Designing a nanobody against RecX

How can a binder grip a surface where oily side chains lie among charged groups and exposed backbone? This site on the regulatory protein RecX, from an unclassified Chloroflexota organism, mixes all three across helices and loops, and polar groups are costly to bury without partners. All structures and outcomes here come from computation, so the labels reflect predictions rather than measured affinities.

Target, possibly one domain of RecX: MQENSEGLLDNDETILVMVHKRIRKRAGYDLDSEDITRALGELGYPLTEDEVLEGLGHLKREGYIRAFEDTDETVRRNPRIVRYWGLEITPEGAMKAIDLMNQFRYGA

Starting nanobody: QVQLVESGGGLVQPGGRLRLSCAASGFIPGIMLMQWYRQSPGTERELVAAINIFDDSTDYGDSVKGRFTISRDNAKTTVYLEMNSLKPEDTATYYCSAGSRRSQYWGRGTQVTVSS

Numbering is sequential along each chain, and CDR1, CDR2 and CDR3 are the nanobody's binding loops. Each variant is built from and compared with the working design, the best so far. Its replacements carry forward only where stated.

What does M32F do in CDR1, where the starting design's uncertain placement leaves the methionine's partners unknown?

Prediction: Computed binding is essentially unchanged. The aromatic ring alone does not settle the nanobody's position.

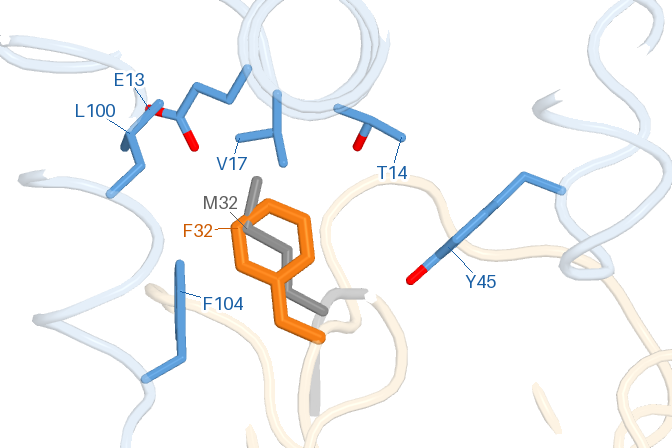
M32F near target Glu13, Val17 and Phe104, with the old side chain gray, the new one orange and target residues blue. Throughout, dashed lines are the polar contacts of just the one model drawn; the description keeps to bonds found in a majority of the models.

How does F27Y+R102G fare, replacing a CDR1 phenylalanine and a CDR3 arginine, neither with established contacts?

Prediction: Computed binding goes down. The complex remains too uncertain to suggest why.

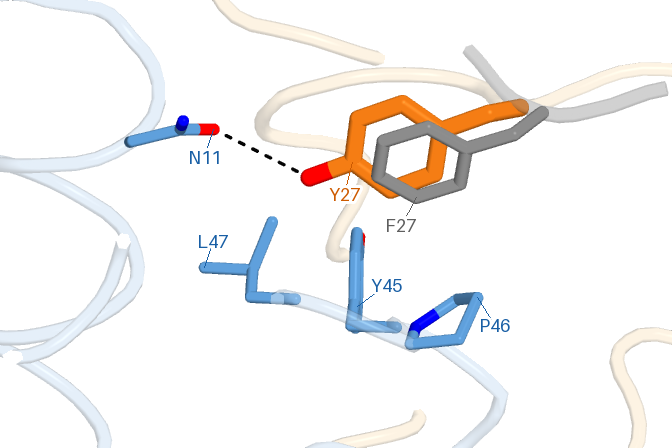
F27Y beside target Tyr45, Pro46 and Leu47.

What about I31H+F54H, which puts histidines in place of hydrophobic CDR1 and CDR2 residues with unknown partners?

Prediction: This variant is predicted to bind more weakly. Losing nonpolar surface may hurt, though no reliable structure shows it.

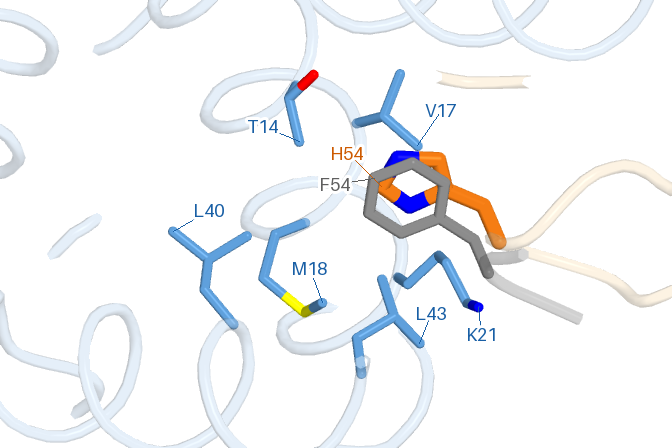
F54H among target Val17, Met18 and Leu43.

What follows from P29A+R101T, replacing a CDR1 proline and a CDR3 arginine whose contacts are likewise unresolved?

Prediction: Computed binding goes up, and this becomes the working design. The nanobody now has a definite placement: its Ala29 meets target Asn11 and Leu47, while its Thr101 hydrogen-bonds to target Glu13 and touches Phe104. Compact side chains may let both loops approach, but neither replacement can be credited alone.

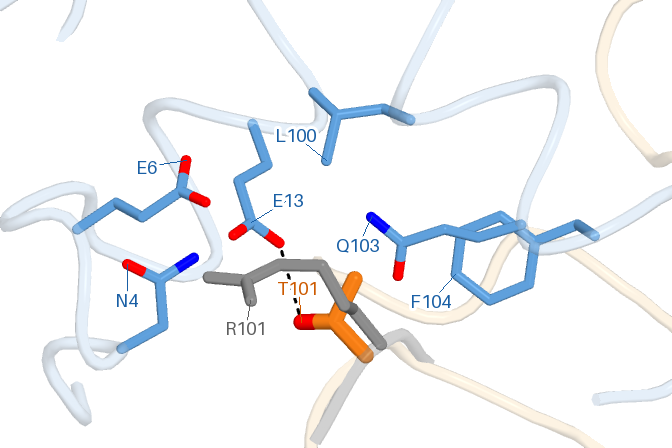
R101T with target Glu13 and Phe104.

What does I28T+G99K change, given that CDR1 Ile28 grazes target Tyr45 and Pro46, and CDR3 Gly99 just reaches target Phe104?

Prediction: The pair is expected to enhance affinity and is kept. Binder Lys99 rests against target Ala108 and hydrogen-bonds to its backbone, while binder Thr28 stays peripheral and Ile53 leaves target Leu43. Lysine's reach to the end of the target chain is a plausible cause, though it is not isolated.

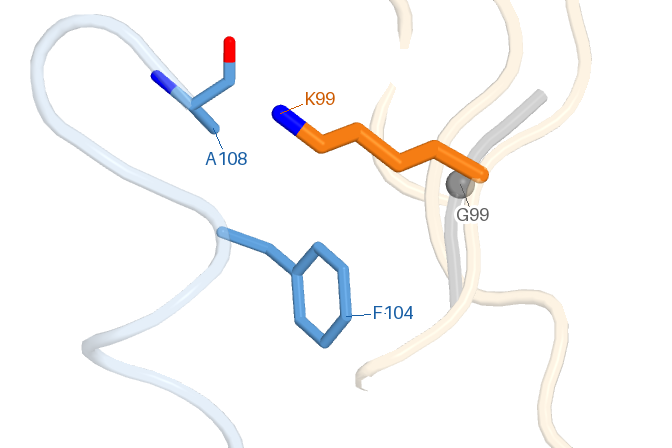
G99K beside target Phe104 and Ala108.

How does L33P+F54L perform? CDR1 Leu33 touches target Phe104, and CDR2 Phe54 nestles among target Thr14, Val17, Met18, Leu40, Leu43, Tyr45 and Met101.

Prediction: The result is a predicted loss. Binder Leu54 keeps a backbone hydrogen bond to target Lys21, but its packing shrinks to Val17 and Tyr45, suggesting an underfilled pocket. Binder Pro33 still meets target Phe104 but may distort its own loop.

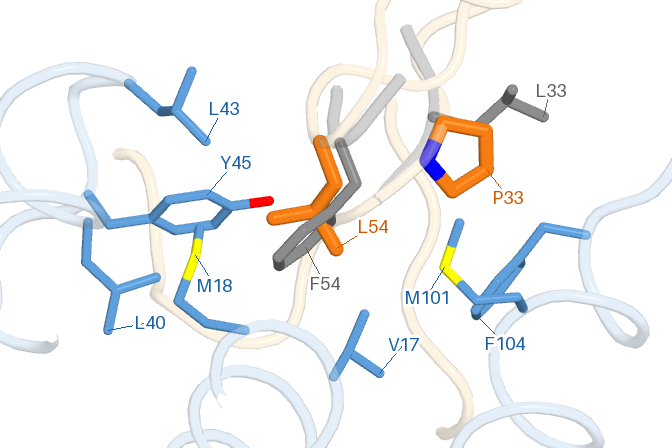
L33P+F54L with target Val17, Tyr45 and Phe104.

What happens with I31L+S57G, where the backbone of CDR1 Ile31 hydrogen-bonds to target Tyr45, and CDR2 Ser57 to target Arg105?

Prediction: Modelled binding holds about level. The backbone bond survives, as it needs no particular side chain. Target Arg105 loses both the serine's bond and a salt bridge with binder Asp55, so these links may contribute little.

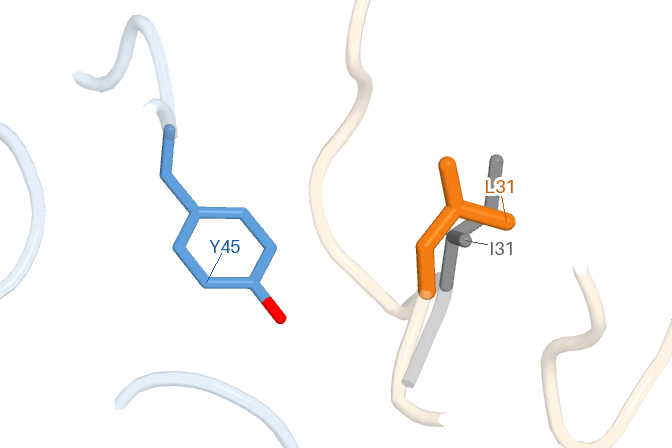
I31L next to target Tyr45.

What does A29L+T101R do where CDR1 Ala29 meets target Asn11 and Leu47, and CDR3 Thr101 engages target Glu13 and Phe104?

Prediction: Computed binding goes down sharply. The nanobody can no longer be placed reliably. Both replacements add bulk, so crowding is plausible at either position.

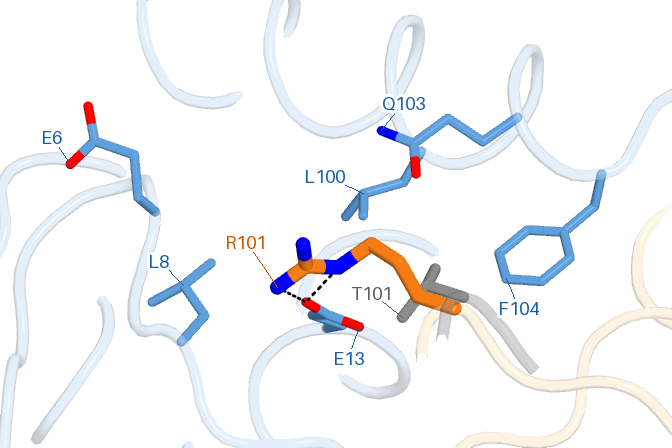
T101R near target Glu13, Gln103 and Phe104.

And A29I+L33M in CDR1, replacing that same alanine and the leucine against target Phe104?

Prediction: This is a large predicted loss. Binder Ile29 retains the alanine's partners and adds target Asp10, while binder Met33 still reaches target Phe104. The contacts do not explain the drop, although a branched side chain might strain a close fit.

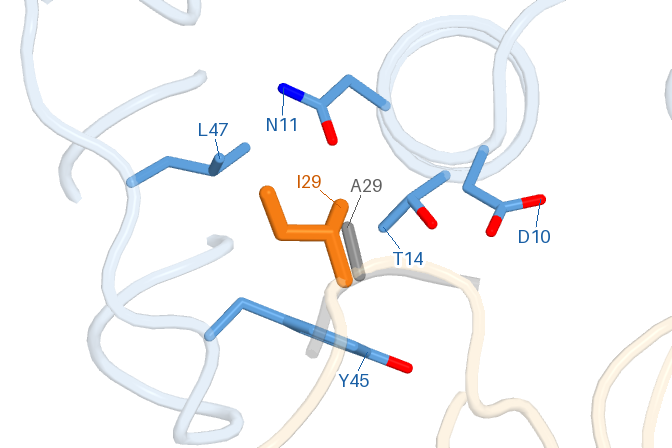
A29I among target Asp10, Asn11 and Leu47.

What comes of I31V+R102L? CDR1 Ile31 bonds through its backbone to target Tyr45, while CDR3 Arg102 touches target Asn4 and forms salt bridges with Asp10 and Glu13.

Prediction: The pair is expected to reduce affinity. Valine preserves the backbone bond, but leucine lies against target Gln2, Glu3 and Asn4 and cannot pair with the acids. The missing positive charge is the likelier cause.

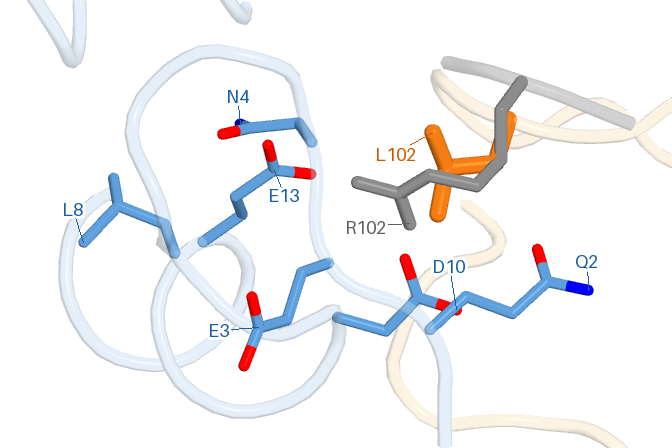
R102L with target Asn4, Asp10 and Glu13.

How does M32Q+K99I fare, when CDR1 Met32 touches target Glu13 and Phe104, and CDR3 Lys99 bonds to the backbone of target Ala108?

Prediction: It is predicted to bind far more weakly, with no dependable placement. Glutamine makes a packing position polar, and isoleucine's side chain cannot donate a hydrogen bond. Either could be responsible.

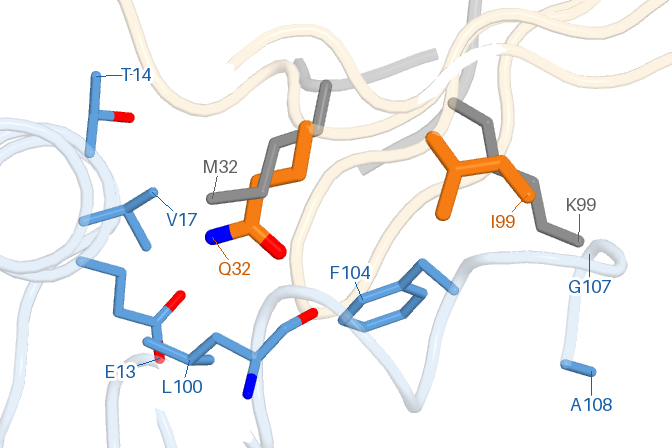
M32Q+K99I near target Glu13, Phe104 and Ala108.

What does T101M do alone, replacing the CDR3 threonine that hydrogen-bonds to target Glu13 and touches Phe104?

Prediction: Computed binding falls. Methionine spreads over target Glu13, Leu100, Gln103 and Phe104 but forfeits the hydrogen bond, and binder Asp55 loses its salt bridge. A small hydroxyl-bearing residue seems worth more here than wider packing.

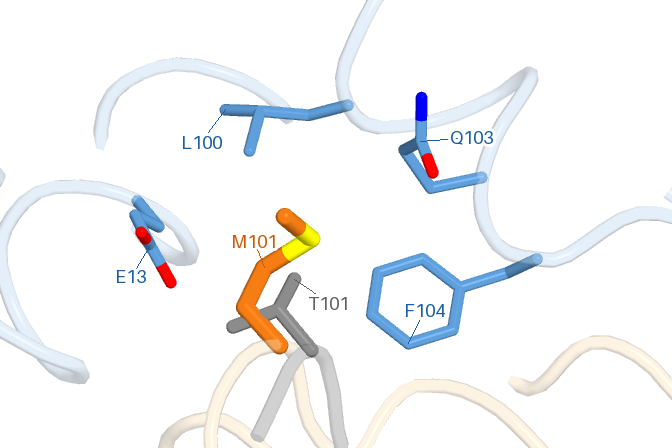
T101M against target Glu13, Leu100, Gln103 and Phe104.

What about M32F+S103T, with CDR1 Met32 against target Glu13 and Phe104, and CDR3 Ser103 lacking a lasting partner?

Prediction: A predicted gain makes this the working design. Binder Phe32 adds target Thr14 and Val17 to the methionine's contacts, binder Phe27 reaches target Gly44, and the new threonine stays unengaged. M32F was neutral at the start, so the ring may help only once the nanobody is seated, though S103T could contribute indirectly.

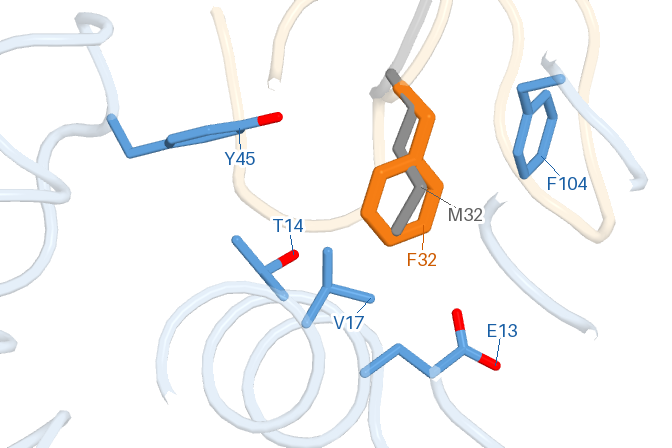
M32F among target Glu13, Thr14, Val17 and Phe104.

How does N52H affect CDR2, where the asparagine only brushes target Met101 and Phe104?

Prediction: The variant is predicted to bind more tightly and carries forward. Histidine lies against target Phe104 and hydrogen-bonds to its backbone. A ring that offers both packing and a polar partner apparently outweighs the lost contact between binder Phe32 and target Thr14.

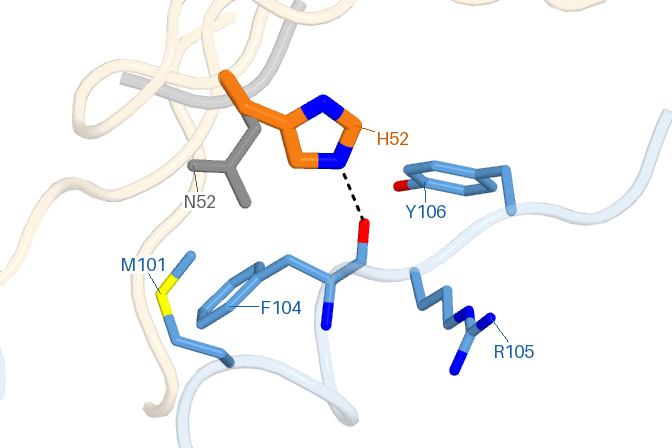
N52H beside target Met101 and Phe104.

What follows from F32K+T101L? CDR1 Phe32 contacts target Glu13, Val17, Met101 and Phe104, and CDR3 Thr101 hydrogen-bonds to that glutamate.

Prediction: Computed binding drops steeply. Lysine hydrogen-bonds to target Thr14 but abandons Glu13, Val17 and Met101, while leucine touches target Gln103 and Phe104 without bonding to Glu13. Placing a charge in oily surroundings probably compounds the loss of the hydroxyl.

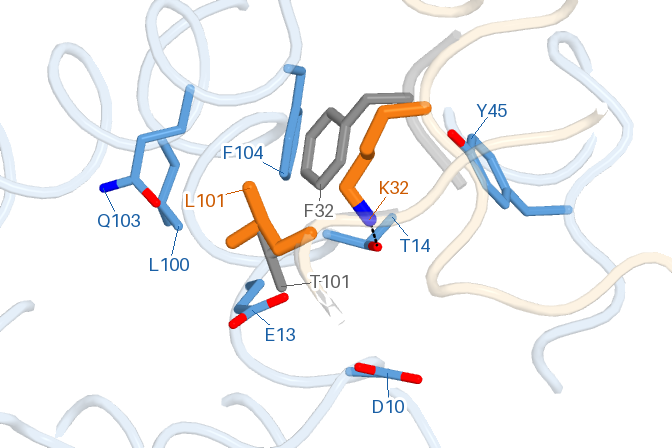
F32K+T101L with target Glu13, Thr14 and Phe104.

What does L33F do where the CDR1 leucine leans on target Phe104?

Prediction: It is expected to reduce affinity. The new ring touches target Phe104, but binder Phe32 and Thr101 lose contact with that residue, and His52 loses its hydrogen bond to it. The extra bulk seems to displace useful neighbours.

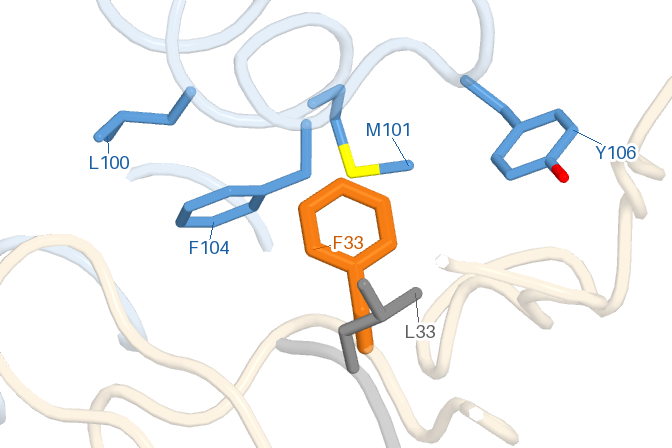
L33F near target Leu100, Met101 and Phe104.

How does D55E+D59T fare in CDR2, where the aspartates skim target Lys21 and Tyr106, respectively?

Prediction: Computed binding rises, and both replacements stay. Glutamate reaches target Met101, and threonine meets target Tyr106 and Gly107. Binder Leu33 and Ala50 also close on that glycine, and binder Gln35 hydrogen-bonds to its backbone. The pair may seat the target's tail more snugly, though their separate shares are unknown.

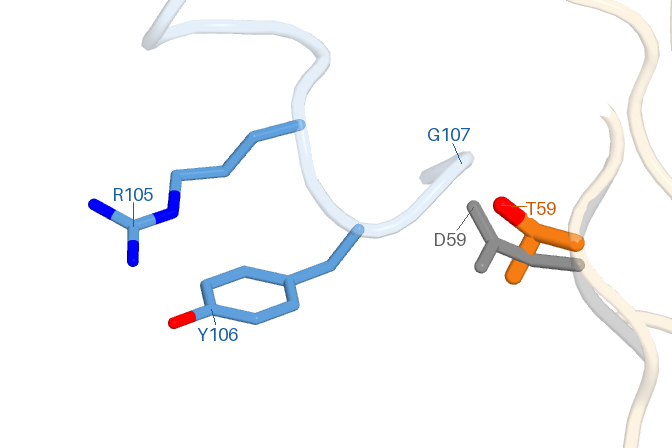
D59T alongside target Arg105, Tyr106 and Gly107.

What happens with F27M+K99M, when CDR1 Phe27 covers target Gly44 and Tyr45, and CDR3 Lys99 engages target Phe104 and Ala108?

Prediction: A predicted loss follows. Binder Met27 only grazes target Pro46, while binder Met99 keeps the lysine's packing without its hydrogen bond. Both the ring and the amine may matter.

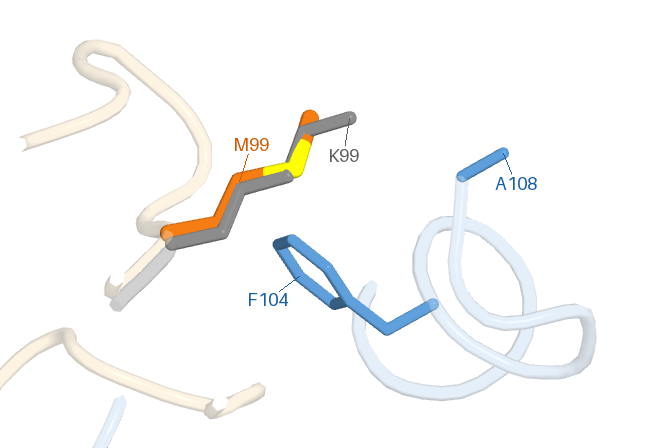
K99M beside target Phe104 and Ala108.

What does L33M do alone, now that CDR1 Leu33 touches target Phe104, Gly107 and Ala108?

Prediction: The design is predicted to bind more weakly. Methionine retains only target Phe104, and binder Ala50 and Lys99 lose packing against the tail. Leucine's compact, branched shape probably supports this region better.

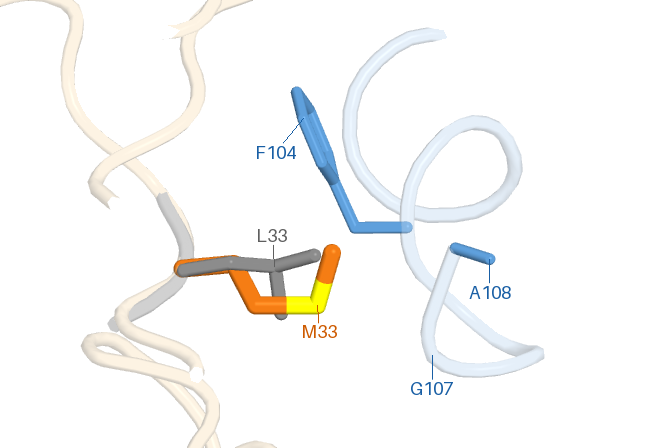
L33M with target Phe104, Gly107 and Ala108.

The best design overall carries I28T+P29A+M32F+N52H+D55E+D59T+G99K+R101T+S103T. It has a confidently modelled interface and is predicted to bind far more tightly than the start.

Final nanobody: QVQLVESGGGLVQPGGRLRLSCAASGFTAGIFLMQWYRQSPGTERELVAAIHIFEDSTTYGDSVKGRFTISRDNAKTTVYLEMNSLKPEDTATYYCSAKSTRTQYWGRGTQVTVSS

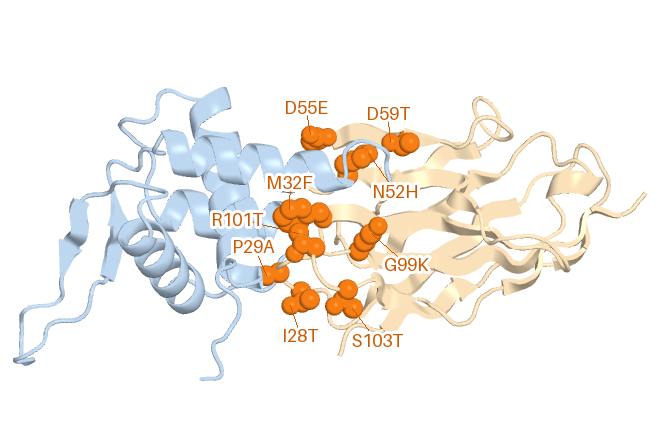
The whole final complex, with the target pale blue, the binder pale orange and side chains that differ from the start as orange spheres.

What does this target want from a binder? The predictions favor aromatic packing bordered by well-placed polar groups. Binder Phe54 fills the hydrophobic pocket around target Val17, Met18 and Leu43, binder Phe32 spans target Val17 and Phe104, and binder Phe27 covers target Gly44 and Tyr45. Along the target's tail, they favor leucine at binder position 33 and partners for the target backbone in Gln35, His52 and Lys99. The target's acidic Asp10 and Glu13 suit the binder's positive Arg102, with the small hydroxyl-bearing Thr101 beside it.

The predictions argue against long side chains at binder position 101 and against phenylalanine or methionine at 33. With less certainty, because those replacements come in pairs, they also discourage bulk at 29, polar residues at 32, a smaller side chain at 54, and removing the charge at 99 or 102.